# Comparing antibody variants against a DUF7480 protein

The target is a DUF7480 domain-containing protein from Enterobacterales: MVLRRGITRGMLLLASLLALTGCPGSGDRLRPDETTSVRRTANNEVCFAVHNAQDYQPVFISINPRAIPPSKQKYFLRPPLTVKDAQLCIPSSFYTFASDGQFIVKYILKSRTQSVPTRSVVVGVEVSKGEIYAFPLANNEITR

The starting antibody Fv, numbered sequentially along each chain: VH: QVQLQESGPGLVKPSQTLSLTCSFSGFSATNYNYLIGWIRQPSGKGLEWLAYIYKIGPKHYNPSLKSRLTISKDTSKNQVSLKITSVTAADTAVYFCARGNKFQFVYWGQGTLVTVSS VL: DIQMTQSTSSLSASVGDRVTITCRASQRIETNVAWYQQKPGKAVKLLIYYDVVLESGVPSRFSGSGSGTDYTLTISSLQQEDFATYFCQQSQNDRYTFGQGTKLEIK

Computed backbone of the complex, before any changes:
């Protein structure tokens, strides 16, 4: 009984250390994607918070229902979208999150004036009865 | 670390079938959103895409060569194979396999030379 | 298919130079252009994807620009290790075509 309880405590510490040492496949991705919050505005836009926005603007966006296979995913280069007031807002004329369901939104931000790294952001978006919120994606949904 | 390595016969006679294998490792166990492509380069010339196959999804072929190409995968061995039938001297090239997506090839093998000669 | 033309097959430059390599598509590119570096005996290296995005681990002296039919790769201050052959690539309609390459040589 004592040895089993001691082993259990040791396994909990080992599990914590393993969780801190990183995720599988770290050699396959050099930097993790950012994630952020999502909300719907009074004008029925879907907006993503952009922390430390500075002069970053989108150069790529991909919005797809979660179930769409990789070969059929749609995307836009140089989308007609702007980071403004620390938000990236998607007007309904660009994409409509009308149906209940889950979506994956990915965008890449690039500084207009500075030679700094781009920022990759991935957000799981759920629409349910008019409400919208972020949800965690599986690891295979957040790698390139 | 991600690695891809091509293997092939080195020398093939005209009219025979060229068989190539791409062996790969170091991929994230949870990444299912990739494809493996084959690209070739004749000596002193540019790059020509031949085919690709998704880990989960379809395969596609260069239309100008489609009748001669077969791409297949063996997921248990982390291998992708390419066959080219009825080879001629025009098929002499360095052959690369590469991992990518529908837009670009991110990780490349070092290539293997195949010479088609009588 | 969309042909990608690199009108300059060879370009001579010195360390420290600013170098621009051009690529022209036979028709408008609606997807994206990628840029690759090739050195003899080495695996091909992706430099730029989605026209302008720098691949991880690629030095910031590399940049991509362009739209429509005209695309450029720029090296702002050439280093000794940058002497190589550079290819552009498009990926529209599940087909990949490459430019014929521009070899960057020491002057």
């Amino acid at each position: 009984m004592v040895l089993r309880r001691g082993i259990t405590r040791g396994m909990l510490l080992l599990a914590s250390l393993l969780a801190l040492t990183g995720c599988p496949g770290s050699g396959d991705r050099l930097r993790p994607d950012e994630t952020t919050s999502v909300r719907r505005t009074a004008n029925n836009e879907v907006c993503f918070a952009v922390h430390n926005a500075q002069d970053y603007q989108p150069v790529f966006i991909s919005i797809n229902p979660r179930a769409i296979p990789p070969s059929k995913q749609k995307y836009f280069l140089r989308p007609p979208l702007t980071v403004k007031d620390a938000q990236l807002c998607i007007p309904s004329s660009f994409y409509t999150f009308a149906s209940d369901g889950q979506f994956i939104v990915k965008y890449i931000l690039k500084s207009r004036t500075q030679s700094v790294p781009t920022r990759s952001v991935v957000v799981g978006v759920e629409v349910s009865k008019g409400e919208i919120y972020a949800f965690p994606l599986a690891n295979n949904e957040i790698t390139r | 670390q991600v690695q891809l390595q091509e293997s092939g016969p080195g020398l093939v006679k005209p009219s025979q079938t060229l068989s190539l294998t791409c062996s790969f490792s170091g991929f994230s166990a949870t990444n299912y959103n990739y494809l493996i492509g084959w690209i070739r380069q004749p000596s002193g010339k540019g790059l020509e895409w031949l085919a690709y196959i998704y880990k989960i999804g379809p395969k596609h072929y260069n239309p100008s060569l489609k009748s001669r190409l077969t791409i297949s995968k063996d997921t248990s061995k982390n291998q992708v194979s390419l066959k080219i039938t009825s080879v001629t001297a025009a098929d002499t090239a360095v052959y690369f396999c590469a991992r990518g997506n529908k837009f670009q090839f991110v990780y490349w093998g070092q290539g293997t030379l195949v010479t088609v000669s009588s | 298919d969309i042909q990608m033309t690199q009108s300059t097959s060879s370009l001579s430059a010195s360390v420290g130079d600013r170098v621009t390599i051009t690529c022209r598509a036979s028709q408008r590119i609606e997807t994206n252009v990628a840029w690759y570096q090739q050195k003899p005996g080495k695996a091909v290296k992706l430099l730029i994807y989605y026209d302008v995005v720098l691949e991880s681990g690629v030095p910031s002296r590399f940049s991509g620009s362009g739209s429509g039919t005209d695309y450029t790769l720029t090296i702002s201050s050439l280093q000794q290790e940058d002497f190589a052959t550079y290819f552009c690539q498009q990926s529209q309609n599940d087909r990949y075509t490459f430019g014929q390459g521009t070899k960057l040589e020491i002057k």

All structures and binding changes here are computational predictions, and none is confirmed by measurement.

Step 1. Heavy-chain P58E replaces a CDR-H2 proline that rests against target Ser71. By the model's reckoning, the variant is a stronger binder than the starting design, and it becomes the incumbent. Glutamate hydrogen-bonds to Ser71, probably suiting its hydroxyl better than a nonpolar ring does. Heavy-chain Asn33 and Ile56 also gain contact with target Thr143 and Pro70, respectively.

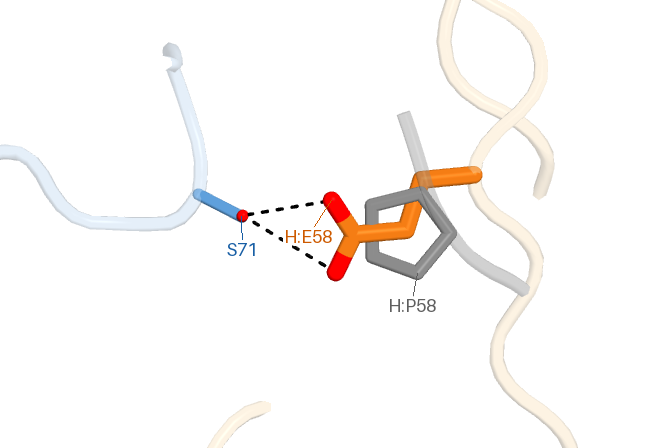
Heavy-chain P58E beside target Ser71, with the old side chain gray, the new one orange and the target's residues blue. Throughout, dashed lines are the polar contacts of just the one model drawn; the description keeps to bonds found in a majority of the models.

Step 2. Light-chain N32P changes a CDR-L1 asparagine that grazes target Leu77. The prediction: likely on par with the incumbent, which stays. Proline settles against target Tyr75 and Leu77, but light-chain Thr31 leaves Tyr75 and heavy-chain Tyr107 loses its hydrogen bond to target Asp28. The gains and losses may cancel.

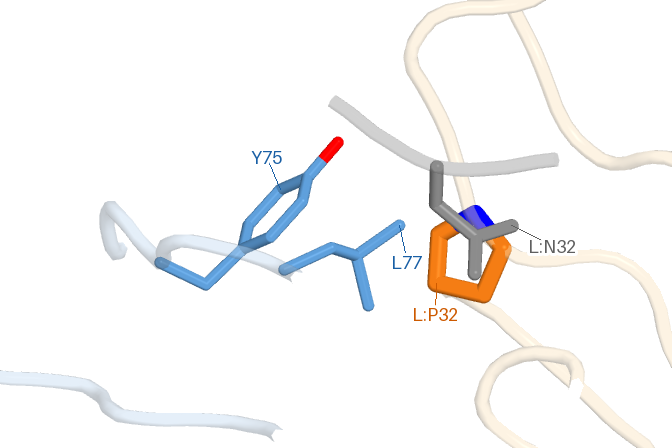
Light-chain N32P with target Tyr75 and Leu77.

Step 3. Heavy-chain Y32E swaps out a CDR-H1 tyrosine lying against target Asn140. If I had to sum up the prediction in a word, it'd be worse. Glutamate only brushes target Pro70, while heavy-chain Tyr54 and Ile56 lose their packing there. A flexible acid seems a poor substitute for a broad ring.

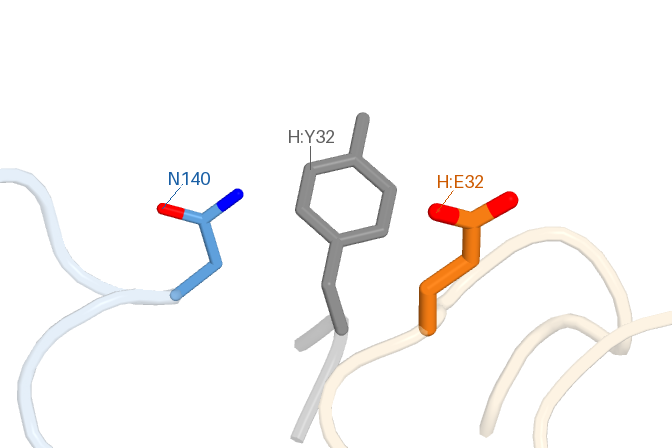
Heavy-chain Y32E with target Asn140.

Step 4. Light-chain Y49F removes the hydroxyl from a framework tyrosine that skims target Ile108 and Arg144. The model rates the variant as good a binder as the incumbent, and the edit is not kept. Phenylalanine makes the same faint contacts, suggesting the hydroxyl adds little.

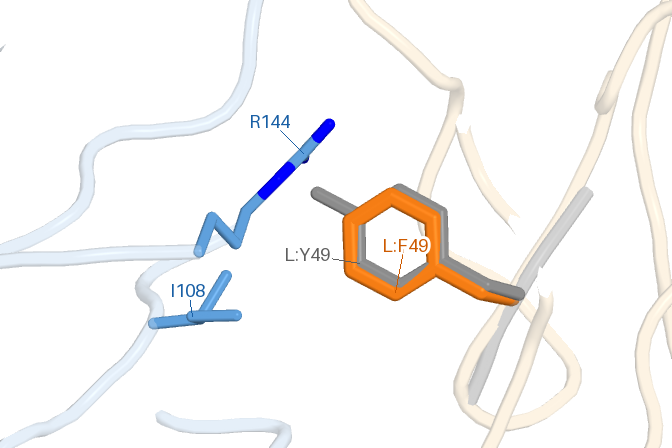
Light-chain Y49F with target Ile108 and Arg144.

Step 5. Light-chain D51Y replaces the CDR-L2 aspartate that forms a salt bridge with target Arg78. The computed verdict: likely a poorer binder than the incumbent. Tyrosine finds no lasting partner, and the antibody docks differently. The charge pair probably helps set its orientation.

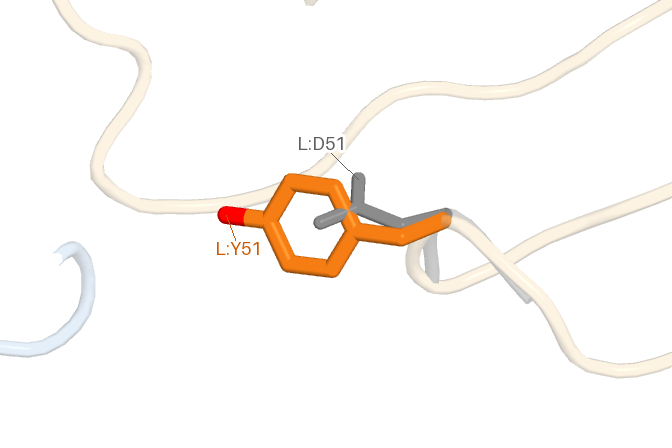
Light-chain D51Y, with the old binder overlaid on the new pose.

Step 6. Heavy-chain K102R alters a CDR-H3 lysine that hydrogen-bonds to the target backbone at Ser71 and Gln73. In a word, the predicted effect is neutral, so lysine stays. Arginine keeps those bonds, adds another to target Pro70 and lies against target Ser71 and Tyr75. But the antibody shifts, losing the contacts of heavy-chain Tyr32 with target Asn140 and heavy-chain Tyr107 with target Asp28, which may offset the gain.

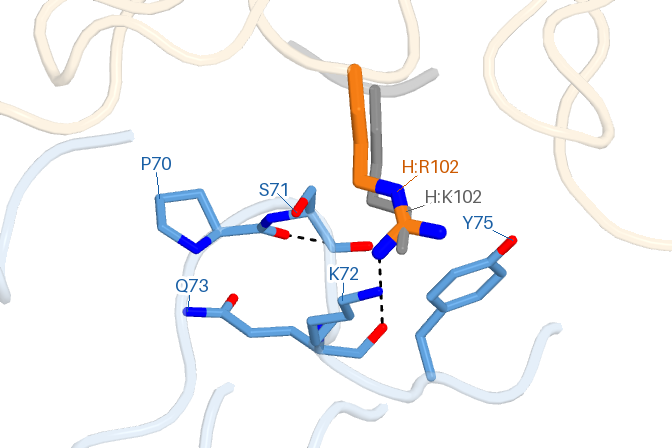
Heavy-chain K102R with target Pro70, Ser71, Gln73 and Tyr75.

Step 7. Heavy-chain K102Y puts a ring in place of that same backbone-bonding lysine. By the model's reckoning, this is a weaker binder than the incumbent. Tyrosine leans on target Pro70 and Ser71 in a shifted pose, without the backbone bonds. Backbone carbonyls probably favor a flexible, positively charged donor, and new light-chain contacts with target Tyr75 and Leu77 apparently don't compensate.

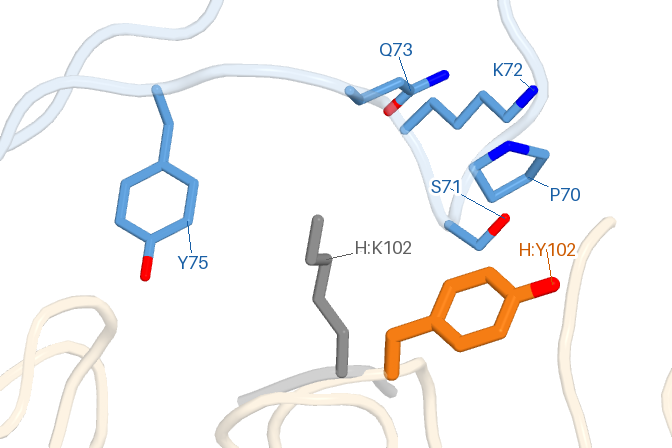
Heavy-chain K102Y with target Pro70, Ser71, Gln73 and Tyr75.

Step 8. Heavy-chain Y107V shortens a CDR-H3 residue that hydrogen-bonds to the backbone of target Asp28. The prediction: likely a poorer binder than the incumbent. Valine makes no consistent contact, and as the pose shifts, heavy-chain Asn33 leaves target Pro70 and Thr143. Tyrosine's reach and hydroxyl may help secure this part of the interface.

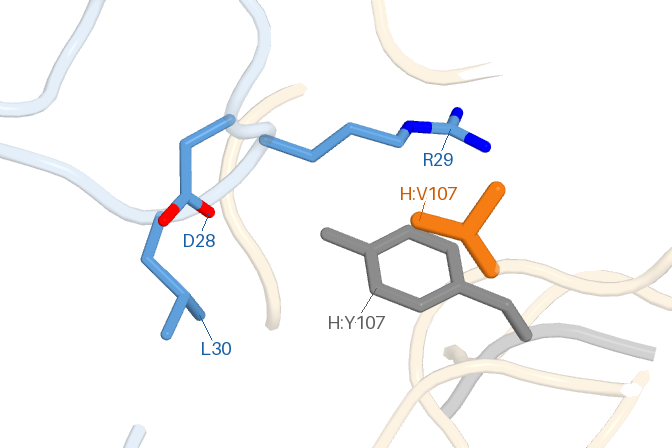
Heavy-chain Y107V with target Asp28, Arg29 and Leu30.

Step 9. Light-chain E55Y replaces a CDR-L2 glutamate salt-bridged to target Arg144. My one-word summary of the modelled result is worse. Tyrosine sits against target Leu30 instead, and the antibody moves. The lost bridge is one suspect, but the ring may simply be too bulky for this spot.

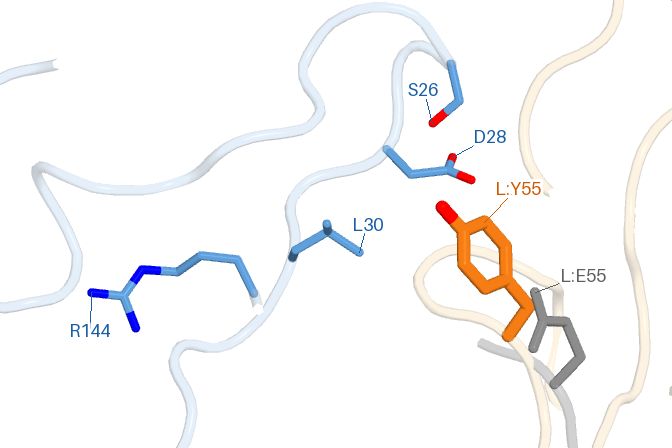
Light-chain E55Y with target Ser26, Asp28, Leu30 and Arg144.

Step 10. Heavy-chain R99Y exchanges the CDR-H3 arginine that forms a salt bridge with target Asp28. The model judges it as good a binder as the incumbent, which is retained. Tyrosine has no stable contact with the target, so the bridge looks dispensable, at least when another large residue fills the space.

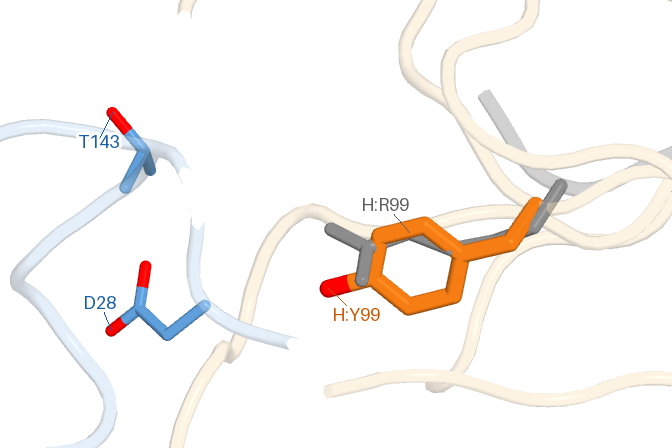
Heavy-chain R99Y with target Asp28 and Thr143.

Step 11. Heavy-chain R99A trims that arginine, still paired with target Asp28 in the incumbent, to a methyl group. The computed verdict: likely a far poorer binder. Alanine doesn't engage the target, the pose shifts, and heavy-chain Tyr32, Asn33 and Tyr54 lose their packing against target Asn140, Pro70 and Ser71, respectively, though other contacts form. Since tyrosine is tolerated, bulk here probably supports the surrounding loops.

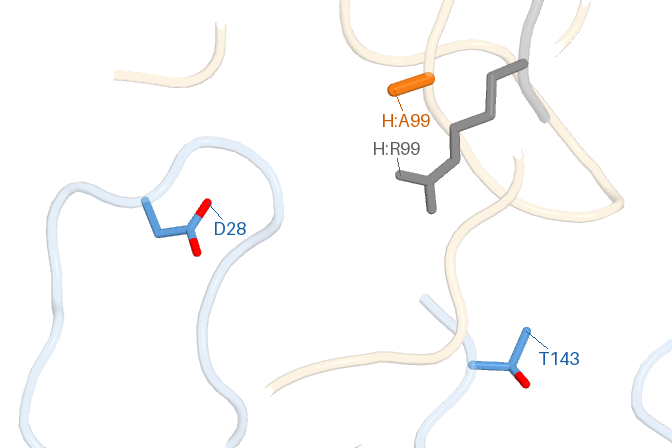
Heavy-chain R99A with target Asp28 and Thr143.

Step 12. Heavy-chain E58T revisits the CDR-H2 glutamate hydrogen-bonded to target Ser71. If I had to sum up this prediction, it'd be much worse. Threonine holds no steady contact, and the antibody slides, taking heavy-chain Asn33 off target Pro70 and Thr143. Threonine can form hydrogen bonds too, but it may be too short to reach.

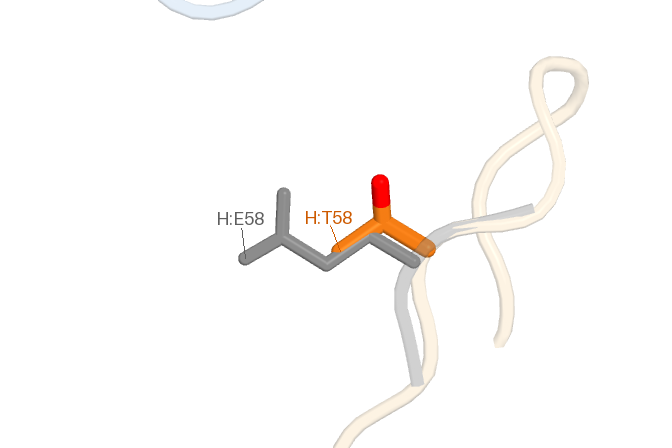
Heavy-chain E58T, with the old binder overlaid on the new pose.

Step 13. Heavy-chain V106L enlarges a CDR-H3 valine in glancing contact with target Arg144. By the model's reckoning, it matches the incumbent, so valine stays. Leucine meets target Leu30 in a shifted pose. CDR-H1 gains hydrogen bonds to target Asp33 and Asn140 while packing against target Pro70 and Ser71 is lost, plausibly an even trade.

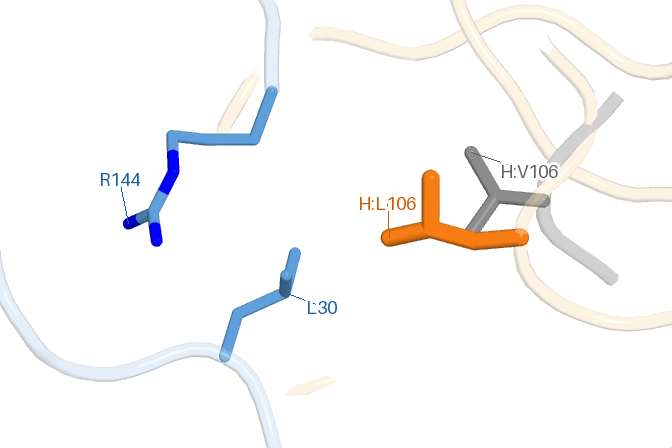
Heavy-chain V106L with target Leu30 and Arg144.

Step 14. Heavy-chain Q104F changes a CDR-H3 glutamine with no regular partner on the target. The prediction: likely a better binder, making this the new incumbent. Phenylalanine has no such partner either, so its own contacts don't explain the result. It may help position CDR-H1, where heavy-chain Tyr32 moves from target Asn140 onto Ile142 and Arg144, and heavy-chain Asn33 gains a backbone-to-backbone hydrogen bond with target Ile142.

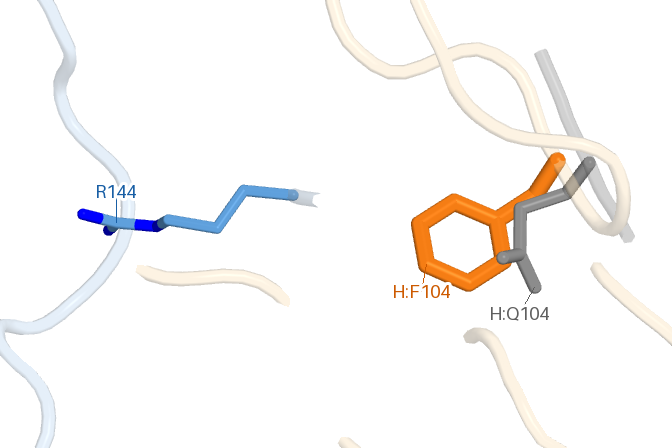
Heavy-chain Q104F with target Arg144.

Step 15. Heavy-chain Y32I replaces the tyrosine that now nestles against target Asn139, Ile142 and Arg144 and hydrogen-bonds to that arginine. In short, the modelled result is much worse. Isoleucine touches only target Asn140, and heavy-chain Asn33 loses its backbone bond to target Ile142. Together with the glutamate variant, this suggests the site favors tyrosine's flat ring and polar tip.

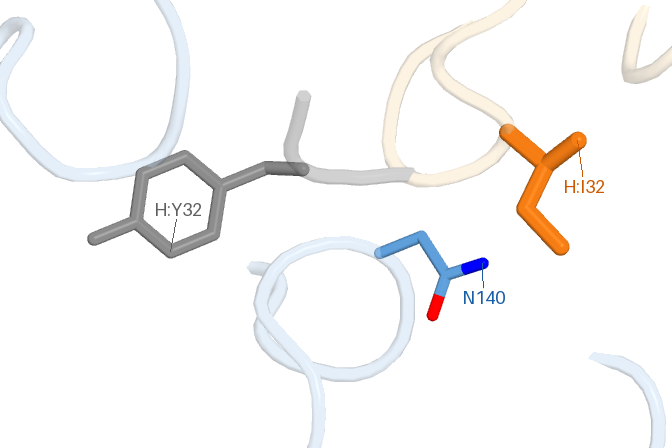
Heavy-chain Y32I with target Asn140, the old binder overlaid on the new pose.

Step 16. Light-chain Y50A removes a CDR-L2 ring seated against target Phe60, Leu77 and Ile108. The model reckons the variant a far weaker binder than the incumbent. It yields no reliable docking arrangement, so the new contacts can't be read. The ring probably anchors the light chain on this hydrophobic patch, which alanine is too small to cover.

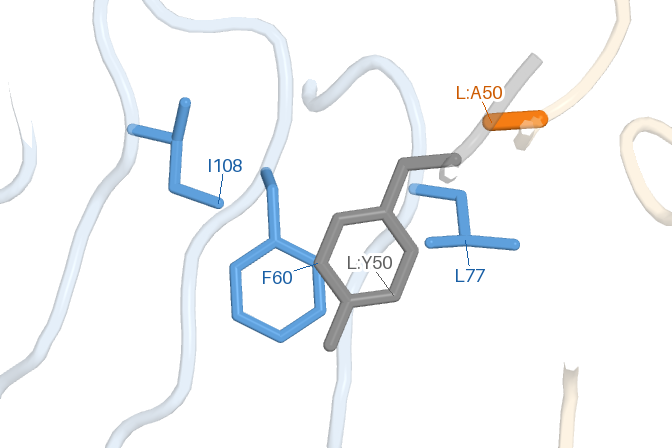
Light-chain Y50A with target Phe60, Leu77 and Ile108.

Step 17. Light-chain E55A shortens the CDR-L2 glutamate, which in the current incumbent only grazes target Leu30. The computed verdict: likely a better binder, and the edit is kept. Alanine just brushes target Arg29, which now also meets heavy-chain Val106 and, despite their like charges, light-chain Lys45. The salt bridge from heavy-chain Arg99 to target Asp28 disappears. A small residue may give this target loop room to settle, which would also fit the result with tyrosine.

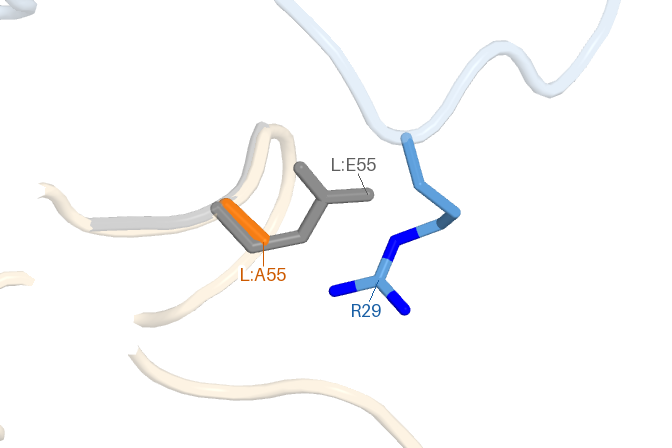
Light-chain E55A with target Arg29, the old binder overlaid on the new pose.

The best design overall carries heavy-chain P58E+Q104F and light-chain E55A. Its interface is confidently modelled, and it is predicted to bind far better than the start.

Its sequence: VH: QVQLQESGPGLVKPSQTLSLTCSFSGFSATNYNYLIGWIRQPSGKGLEWLAYIYKIGEKHYNPSLKSRLTISKDTSKNQVSLKITSVTAADTAVYFCARGNKFFFVYWGQGTLVTVSS VL: DIQMTQSTSSLSASVGDRVTITCRASQRIETNVAWYQQKPGKAVKLLIYYDVVLASGVPSRFSGSGSGTDYTLTISSLQQEDFATYFCQQSQNDRYTFGQGTKLEIK

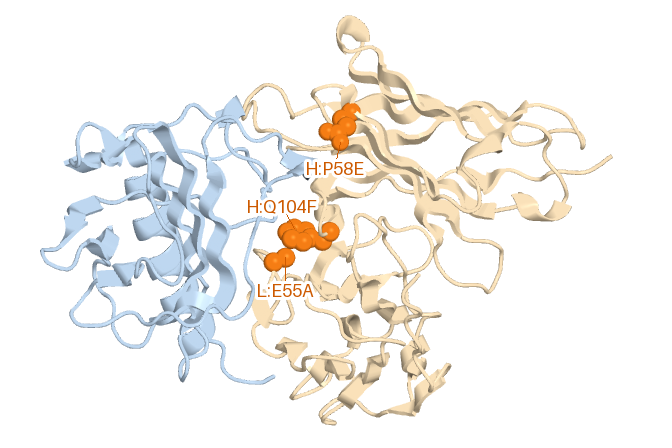
The final complex, with the target pale blue, the binder pale orange and side chains that differ from the start as orange spheres.

So what does this target want? The predictions favor tyrosines at the main contact points: light-chain Tyr50 over target Phe60, Leu77 and Ile108, heavy-chain Tyr32 against target Asn139, Ile142 and Arg144, and heavy-chain Tyr107 beside target Asp28 and Arg29. They also favor well-placed polar groups: light-chain Asp51 for target Arg78, heavy-chain Glu58 for target Ser71, and lysine or arginine at heavy-chain 102 for the nearby target backbone.

At supporting positions, size appears to count. The predictions prefer a large residue at heavy-chain 99, phenylalanine over glutamine at heavy-chain 104, and a small one at light-chain 55. They argue against shrinking those key tyrosines, shortening heavy-chain 58 or 99, and putting tyrosine at heavy-chain 102 or light-chain 51 or 55.